The binder covered a patch of β-strands and their flanking loops on a Bacteroidota peptidase C-terminal archaeal/bacterial domain-containing protein, a surface offering both hydrophobic side chains and exposed backbone.

The target sequence was: MKSLLHSVLIVSMLVMFANTTQAQCNPEPFTSGCIPKLASGFNFLKSYKIDGQGGAKTKVEYSYVFTKGTQYMINVCATGETTDGIVISLYDSNRNKLVSSKINDQYISAIAYPCNTTGIYYIQYTFDESNQFCGGSALGFKR

The starting 65-residue minibinder was: SPSPSPSEEEQYMKIMFLNYLQMLEQARRNGSSKGLYREMLRFFSRRERRMFRRRLREYRRKYLQ

Here is the predicted structure of the unmutated complex.
């Protein structure tokens, strides 16, 4: 008889915890809102969803082929004043870090990179000391 | 699409300047900073070049005396 009461309590607590694991990220307003925030002269290429799954992911990564002679911009949009806590990092095909949206202790909302070598580049989003795990991004180019 | 407002233009140039400083620091560590300044300027209008150079002069006065 006592084991049935413990089992009911354990199952009830598991149900309550299961309900709290629902993803709260809807990235679409952030991806859409970031497109017009690309600087003047940049043409839109692609948007990216940034969903850190409430902290379960330490990073979100995409790749894109950059072309020599083209400048690229990657921005980030999220809830709040800026994007404090969501950091863009750009890597080349050899995984060398090229530029980041966190400079010392300062966050900026975009990075720009003048590409001098055609190849695959990795666009990484990380969640630096923040409760921000949901955002959106736009990639644009300027020749 | 509409031209950027002055505040949007200043924000863009601030971002570009801060990205430049970061890339320059990384390039100096790797011994390969040649041409970085010219590559950045190649994509700027004449007005944007003036804004960028102004920020560079101000930075030099504050930090390099």
């Amino acid at each position: 008889m006592k084991s049935l009461l413990h089992s009911v309590l354990i199952v009830s607590m598991l149900v309550m915890f299961a309900n709290t694991t629902q993803a709260q990220c809807n990235p679409e307003p952030f991806t859409s809102g970031c497109i017009p925030k690309l600087a003047s002269g940049f043409n839109f290429l692609k948007s990216y969803k940034i969903d850190g799954q409430g902290g379960a992911k330490t990073k979100v990564e995409y790749s894109y082929v950059f072309t020599k002679g083209t400048q690229y911009m990657i921005n980030v949009c999220a809830t709040g004043e800026t994007t404090d806590g969501i950091v863009i990092s750009l890597y080349d095909s050899n995984r060398n870090k090229l530029v980041s949206s966190k400079i010392n202790d300062q966050y900026i909302s975009a990075i720009a990179y003048p590409c001098n070598t055609t190849g695959i580049y990795y666009i990484q989003y990380t969640f630096d000391e923040s409760n921000q795990f949901c955002g959106g991004s736009a990639l644009g180019f300027k020749r | 699409s509409p031209s950027p407002s002055p505040s949007e233009e200043e924000q863009y140039m601030k971002i570009m300047f801060l990205n430049y400083l970061q890339m320059l620091e990384q390039a100096r560590r790797n011994g390969s900073s040649k041409g970085l300044y010219r590559e950045m300027l190649r994509f700027f209008s004449r007005r944007e070049r003036r804004m960028f150079r102004r920020r560079l002069r101000e930075y030099r006065r504050k930090y390099l005396q």

The binder's first helix made most of the contacts, running from Tyr12 to Met23, while Met40 and Phe43 on the second helix met target Pro114. All structures and outcomes here were computed by a prediction model, not measured. Each design was made from the incumbent, the best sequence at that point.

Introduced together, Tyr12Phe and Arg42Val were predicted to be neutral for binding. Phe12 kept the tyrosine's contacts with target Ala39, Phe42 and Met73, suggesting that the ring was enough here, and Arg42 had only grazed target Gly69. The starting sequence remained the incumbent.

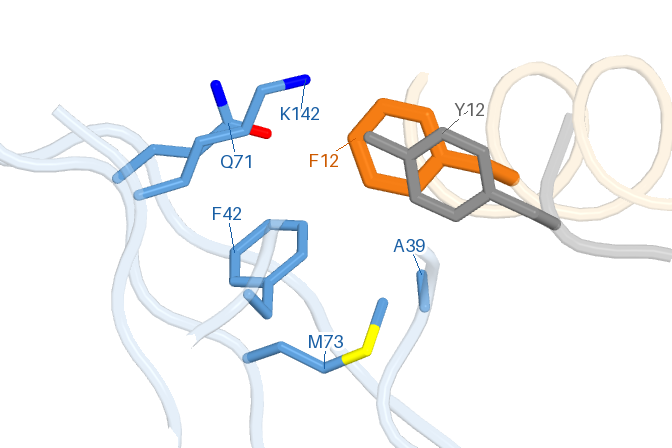
Tyr12Phe, with the old side chain in gray, the new one in orange, and target residues including Ala39, Phe42 and Met73 in blue. Only one of the repeated predictions is pictured each time, with dashes for its possible hydrogen bonds; the description keeps to bonds found in a majority of the models.

With Asn19Tyr and Phe43Thr, predicted binding dropped. Asn19 had hydrogen-bonded to the backbone of target Ala112, and Phe43 had covered target Gly69, Thr70, Gln71 and Pro114. The design could not be placed reliably, so there were no new contacts to explain the loss.

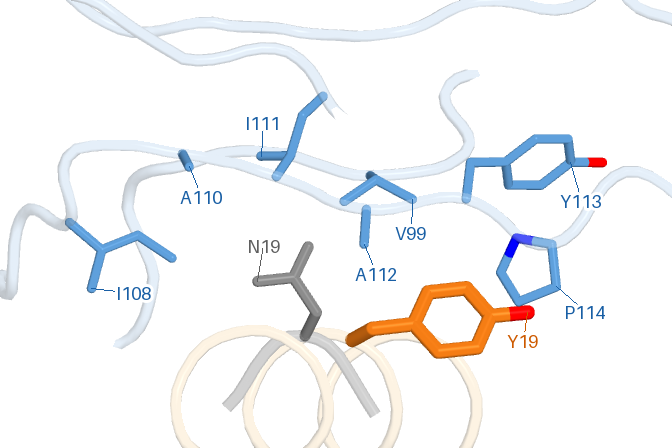
Asn19Tyr with target Val99, Ile111 and Ala112.

The Lys14Arg and Met23Val design, set against the incumbent, was far superior in modelled binding. Arg14 hydrogen-bonded to target Gln106, which the lysine had only brushed. Val23 kept target Tyr113 but drew back from Val99 and Pro114. Hydrogen bonds also appeared from binder Tyr12, Asn19 and Tyr20 to target Lys142, the Ala110 backbone and Gln71, respectively. Perhaps the smaller valine let the helix settle while arginine tethered it, though their contributions could not be separated. Both swaps were carried forward.

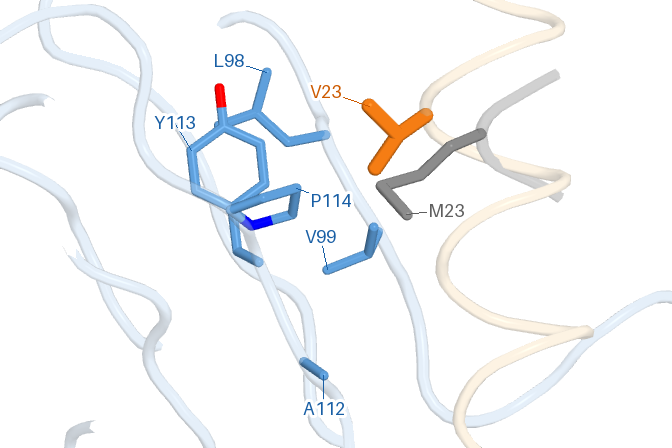
Met23Val with target Val99, Tyr113 and Pro114.

My read of the prediction for Met40Gly and Arg42Ala was a probable large loss in affinity. Glycine left target Pro114 almost without its former partner, and Ala42 gave up a marginal contact with target Gly69. The bond from binder Arg14 to target Gln106 went too. Glycine may have both hollowed the interface and loosened the second helix.

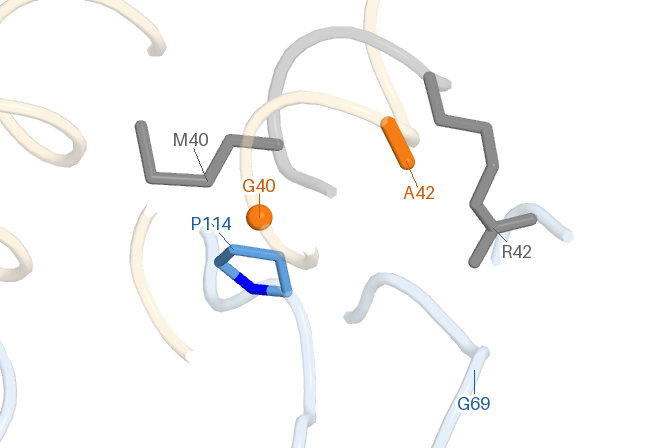
Met40Gly and Arg42Ala with target Gly69 and Pro114.

The Met16His and Asn19Met design was expected to bind far more weakly than the incumbent. Met16 had rested on target Ala112, and Asn19 had bonded to the backbone of target Ala110 and Ala112. Methionine cannot stand in for that amide, but with no trustworthy placement of the design, this explanation stayed a guess.

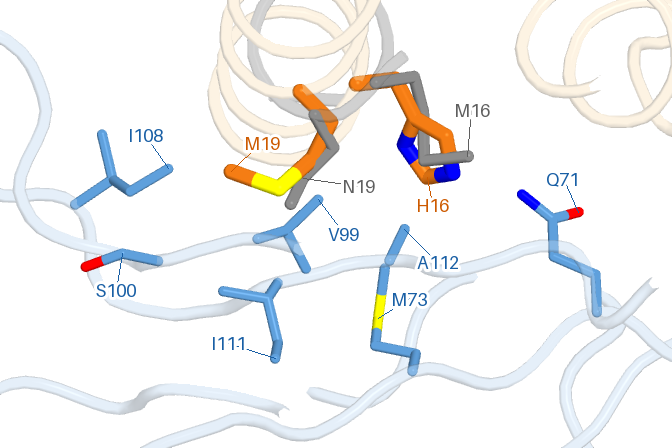
Asn19Met and Met16His with target Gln71, Val99, Ile111 and Ala112.

Arg14Leu with Leu18Tyr was a large setback for predicted binding. Leu14 made no lasting contact, while Tyr18 took over the hydrogen bond to target Gln106 and lay against target Ile103 and Ile108. That looked a fair trade, so the contacts explained little, although binder Tyr12 did lose its bond to target Lys142.

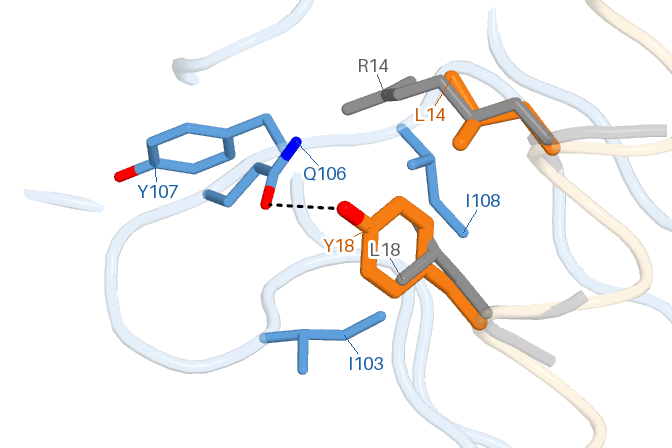
Leu18Tyr and Arg14Leu with target Ile103, Gln106 and Ile108.

Given Gln26Arg and Phe43His, computed binding stayed level. Position 26, previously at the fringe, gained a salt bridge to target Asp92 and contact with Leu98. His43 left target Gly69, Thr70 and Pro114, but reached Lys142 and bonded to the Arg143 backbone. New polar contacts may have offset lost hydrophobic ones, and the incumbent stood.

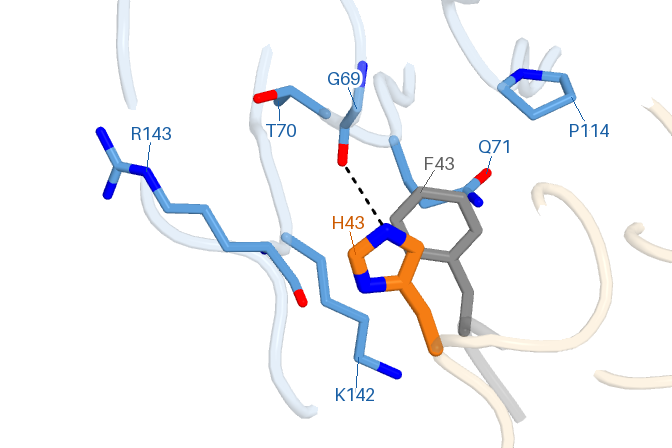
Phe43His with target Gln71, Pro114, Lys142 and Arg143.

The Met16Ile and Gln26Trp design was inferior to the incumbent in predicted binding. Trp26 leaned on target Asn96, but Ile16 only skimmed target Gln71 and Ala112. The branched isoleucine may have lacked the reach that let methionine sit on the latter.

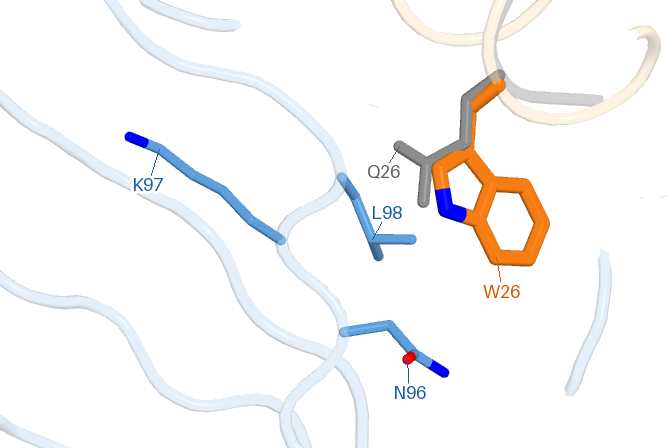
Gln26Trp with target Asn96, Lys97 and Leu98.

For Glu39Asn and Met40Trp, I read the prediction as a probable gain in affinity. Glu39 had made no stable contact, whereas Asn39 bonded to the backbone of target Pro114 and touched Asn116. Trp40 spanned target Tyr113 and Pro114, where methionine had reached only the proline. A broad indole suits such a pair of rings, though either swap could have supplied the gain. Both joined the incumbent.

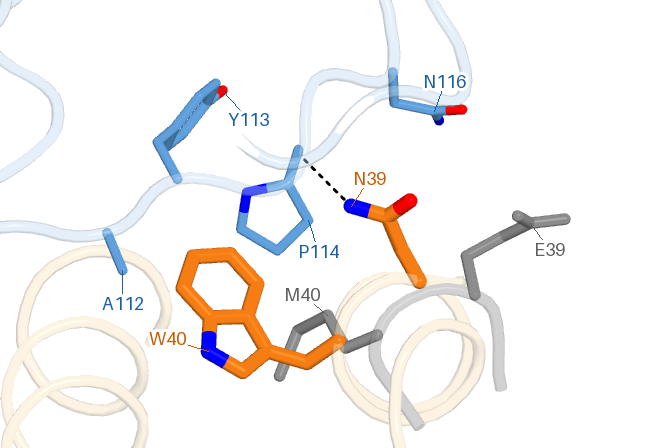
Met40Trp and Glu39Asn with target Tyr113, Pro114 and Asn116.

Put into this binder, Tyr12Glu and Asn19Val were a major predicted setback. Glu12 bonded to target Ser40 but abandoned Phe42, Met73, Gln71 and Lys142, and a carboxylate is a poor substitute for a ring on a greasy patch. Val19 still touched the strand but lost the asparagine's bonds to the backbone of target Ser100 and Ala112. Either loss could have mattered.

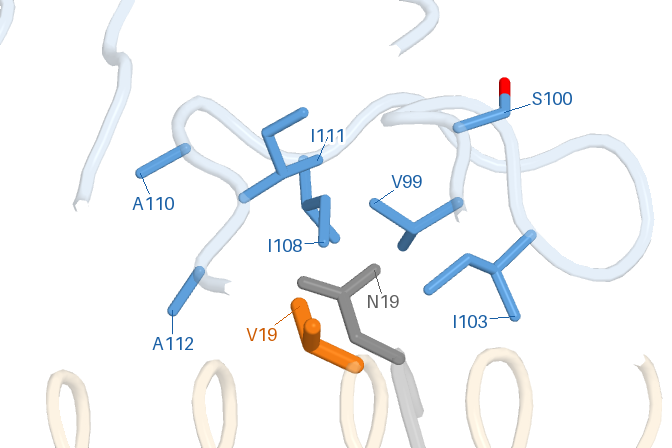
Asn19Val with target Ser100, Ile111 and Ala112.

With Pro4Ile and Gln22Arg, modelled binding fell sharply. Ile4 lost the proline's contact with target Ser40. Gln22 had nestled against target Val99, Ser100 and Ile103 and bonded to the Ser100 backbone, whereas Arg22 met only target Leu98. The arginine was plausibly too long for that niche.

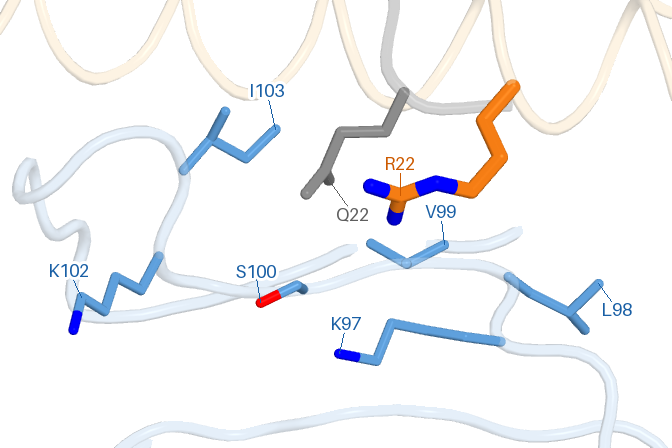
Gln22Arg with target Leu98, Val99, Ser100 and Ile103.

The Tyr12Met and Arg14Asn design was predicted to be far inferior to the incumbent. Of the tyrosine's partners, Met12 retained only target Ala39, and the short Asn14 no longer bonded to target Gln106. Since phenylalanine had held the hydrophobic contacts at position 12, a ring seemed to matter more than greasiness alone.

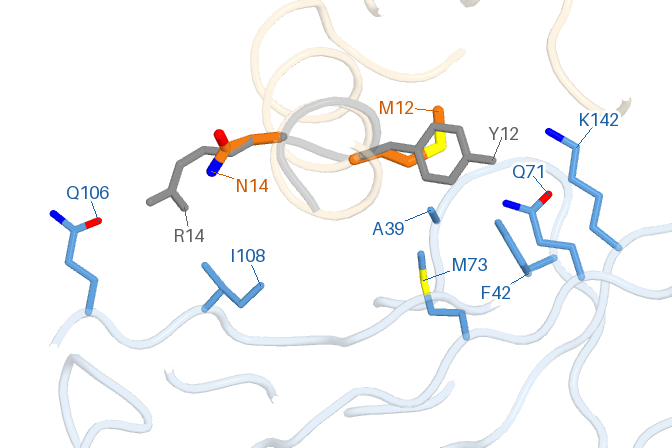
Tyr12Met and Arg14Asn with target Ala39, Phe42, Met73 and Gln106.

My reading of Gly35Ala and Trp40Met was a probable large loss in computed affinity. Loop position 35 had no persistent target contact either way, while Met40 kept target Pro114 but let go of Tyr113. With binder Asn39 still present, this pointed to the tryptophan's value, although alanine might also have strained the loop.

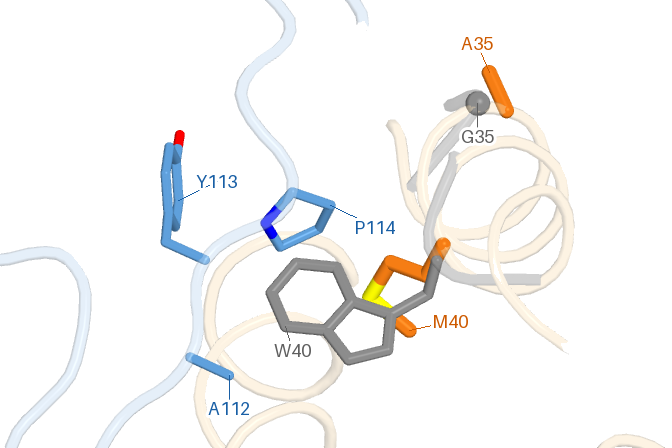
Trp40Met and Gly35Ala with target Ala112, Tyr113 and Pro114.

The Trp40Lys and Glu48Tyr design was expected to hold the target much more weakly. It replaced the indole over target Tyr113 and Pro114 with a flexible, charged chain, while Glu48 had only a glancing contact with target Lys142 to lose. I suspected the lysine, but the modelled arrangement was too uncertain to tell.

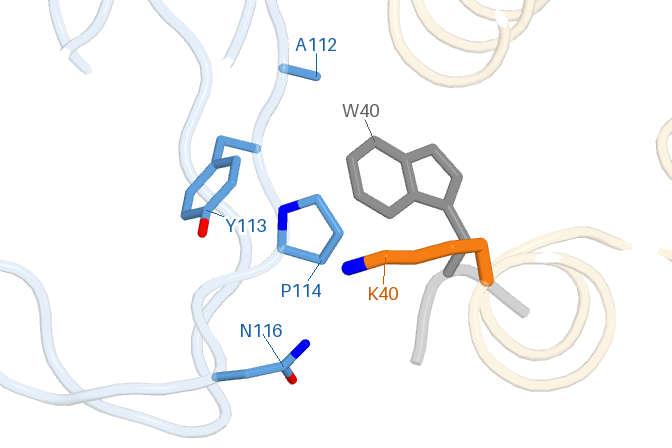
Trp40Lys with target Tyr113, Pro114 and Asn116.

Asn19Thr with Glu48Ile set predicted binding back a long way. Thr19 preserved contact with target Val99 and Ile111 but not the backbone hydrogen bonds, suggesting that a shorter polar group could not do the amide's job. Ile48 sat clear of the target, and binder Trp40 slipped off target Tyr113.

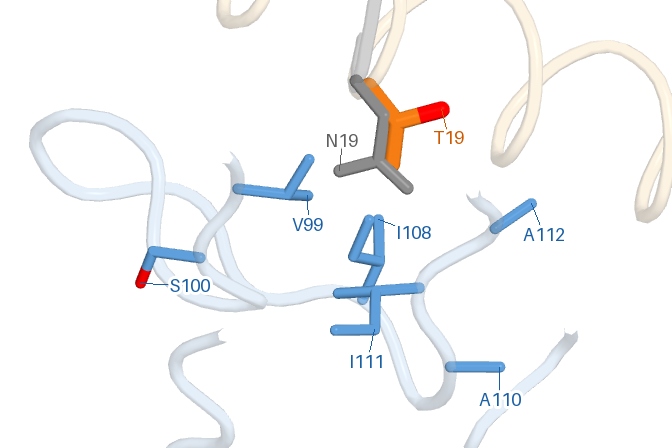
Asn19Thr with target Val99, Ser100, Ile111 and Ala112.

Given Ser1Asp and Val23Ile, predicted binding dropped steeply. Asp1 merely brushed target Gly41. Ile23 engaged target Val99 and Tyr113 more fully than valine had, yet binder Asn19 lost its bond to target Ser100, and binder Trp40 lost target Tyr113. The extra bulk may have crowded these neighbours, consistent with the earlier gain when methionine gave way to valine.

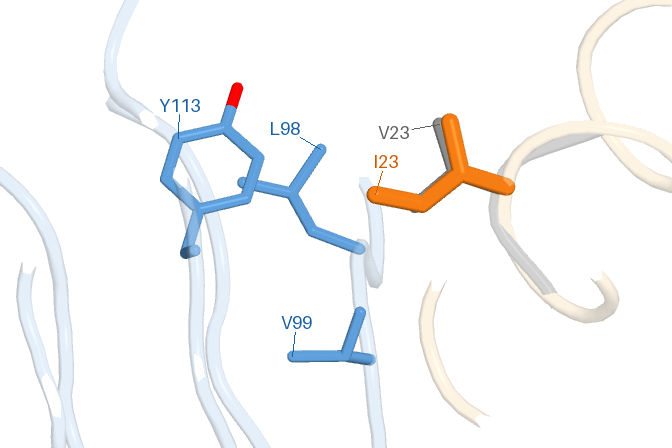
Val23Ile with target Leu98, Val99 and Tyr113.

Set against the incumbent, the Pro2Leu and Asn19Phe design was far inferior in computed binding. Leu2 gained a backbone hydrogen bond with target Ser40. Phe19 spread over target Val99, Ile103 and Ala110 through Ala112, but could not bond to the backbone. Broader hydrophobic contact apparently did not make up for the missing amide.

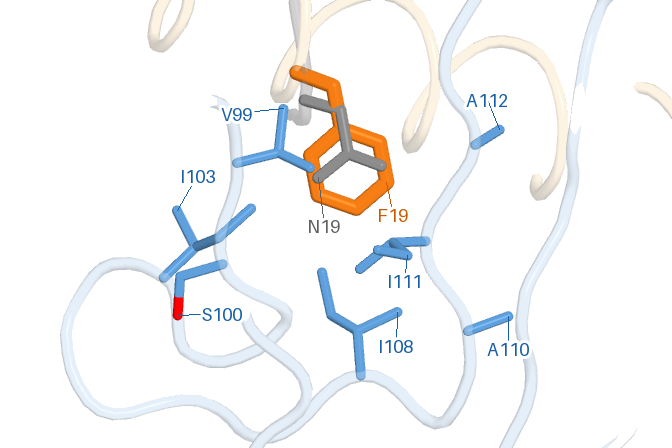
Asn19Phe with target Val99, Ile103, Ala110 and Ala112.

The best design overall carried Lys14Arg, Met23Val, Glu39Asn and Met40Trp. It was predicted to bind far better than the start, with a confidently modelled interface.

Its sequence was: SPSPSPSEEEQYMRIMFLNYLQVLEQARRNGSSKGLYRNWLRFFSRRERRMFRRRLREYRRKYLQ

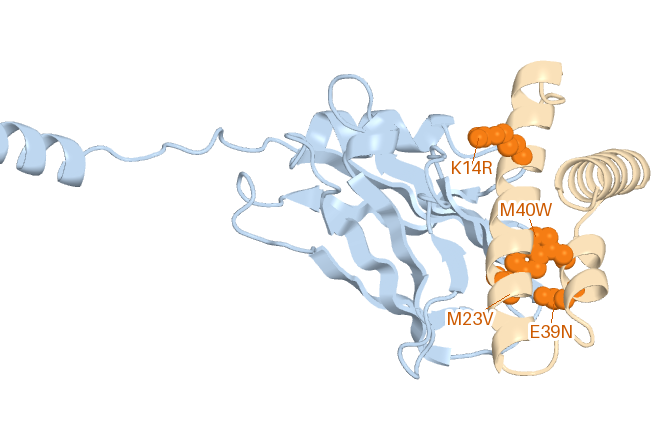
The final complex, with the target in pale blue, the binder in pale orange, and the Lys14Arg, Met23Val, Glu39Asn and Met40Trp side chains as orange spheres.

The predictions favored a first helix that presented amides to the target's exposed backbone, with Asn19 reaching target Ser100 and Ala112, and Gln22 reaching target Ser100. Around these they favored an aromatic ring at binder position 12 against target Phe42 and Met73, arginine at 14 for target Gln106, and a compact valine at 23. On the second helix, they preferred asparagine at 39 and tryptophan at 40 around target Tyr113 and Pro114, with a ring at 43. Because swaps came in pairs, each of these preferences remained an inference. The changes to avoid were replacing the amides at 19 and 22, removing the ring at 12 or 40, shortening 14 and enlarging 23, even where a swap added hydrophobic contact.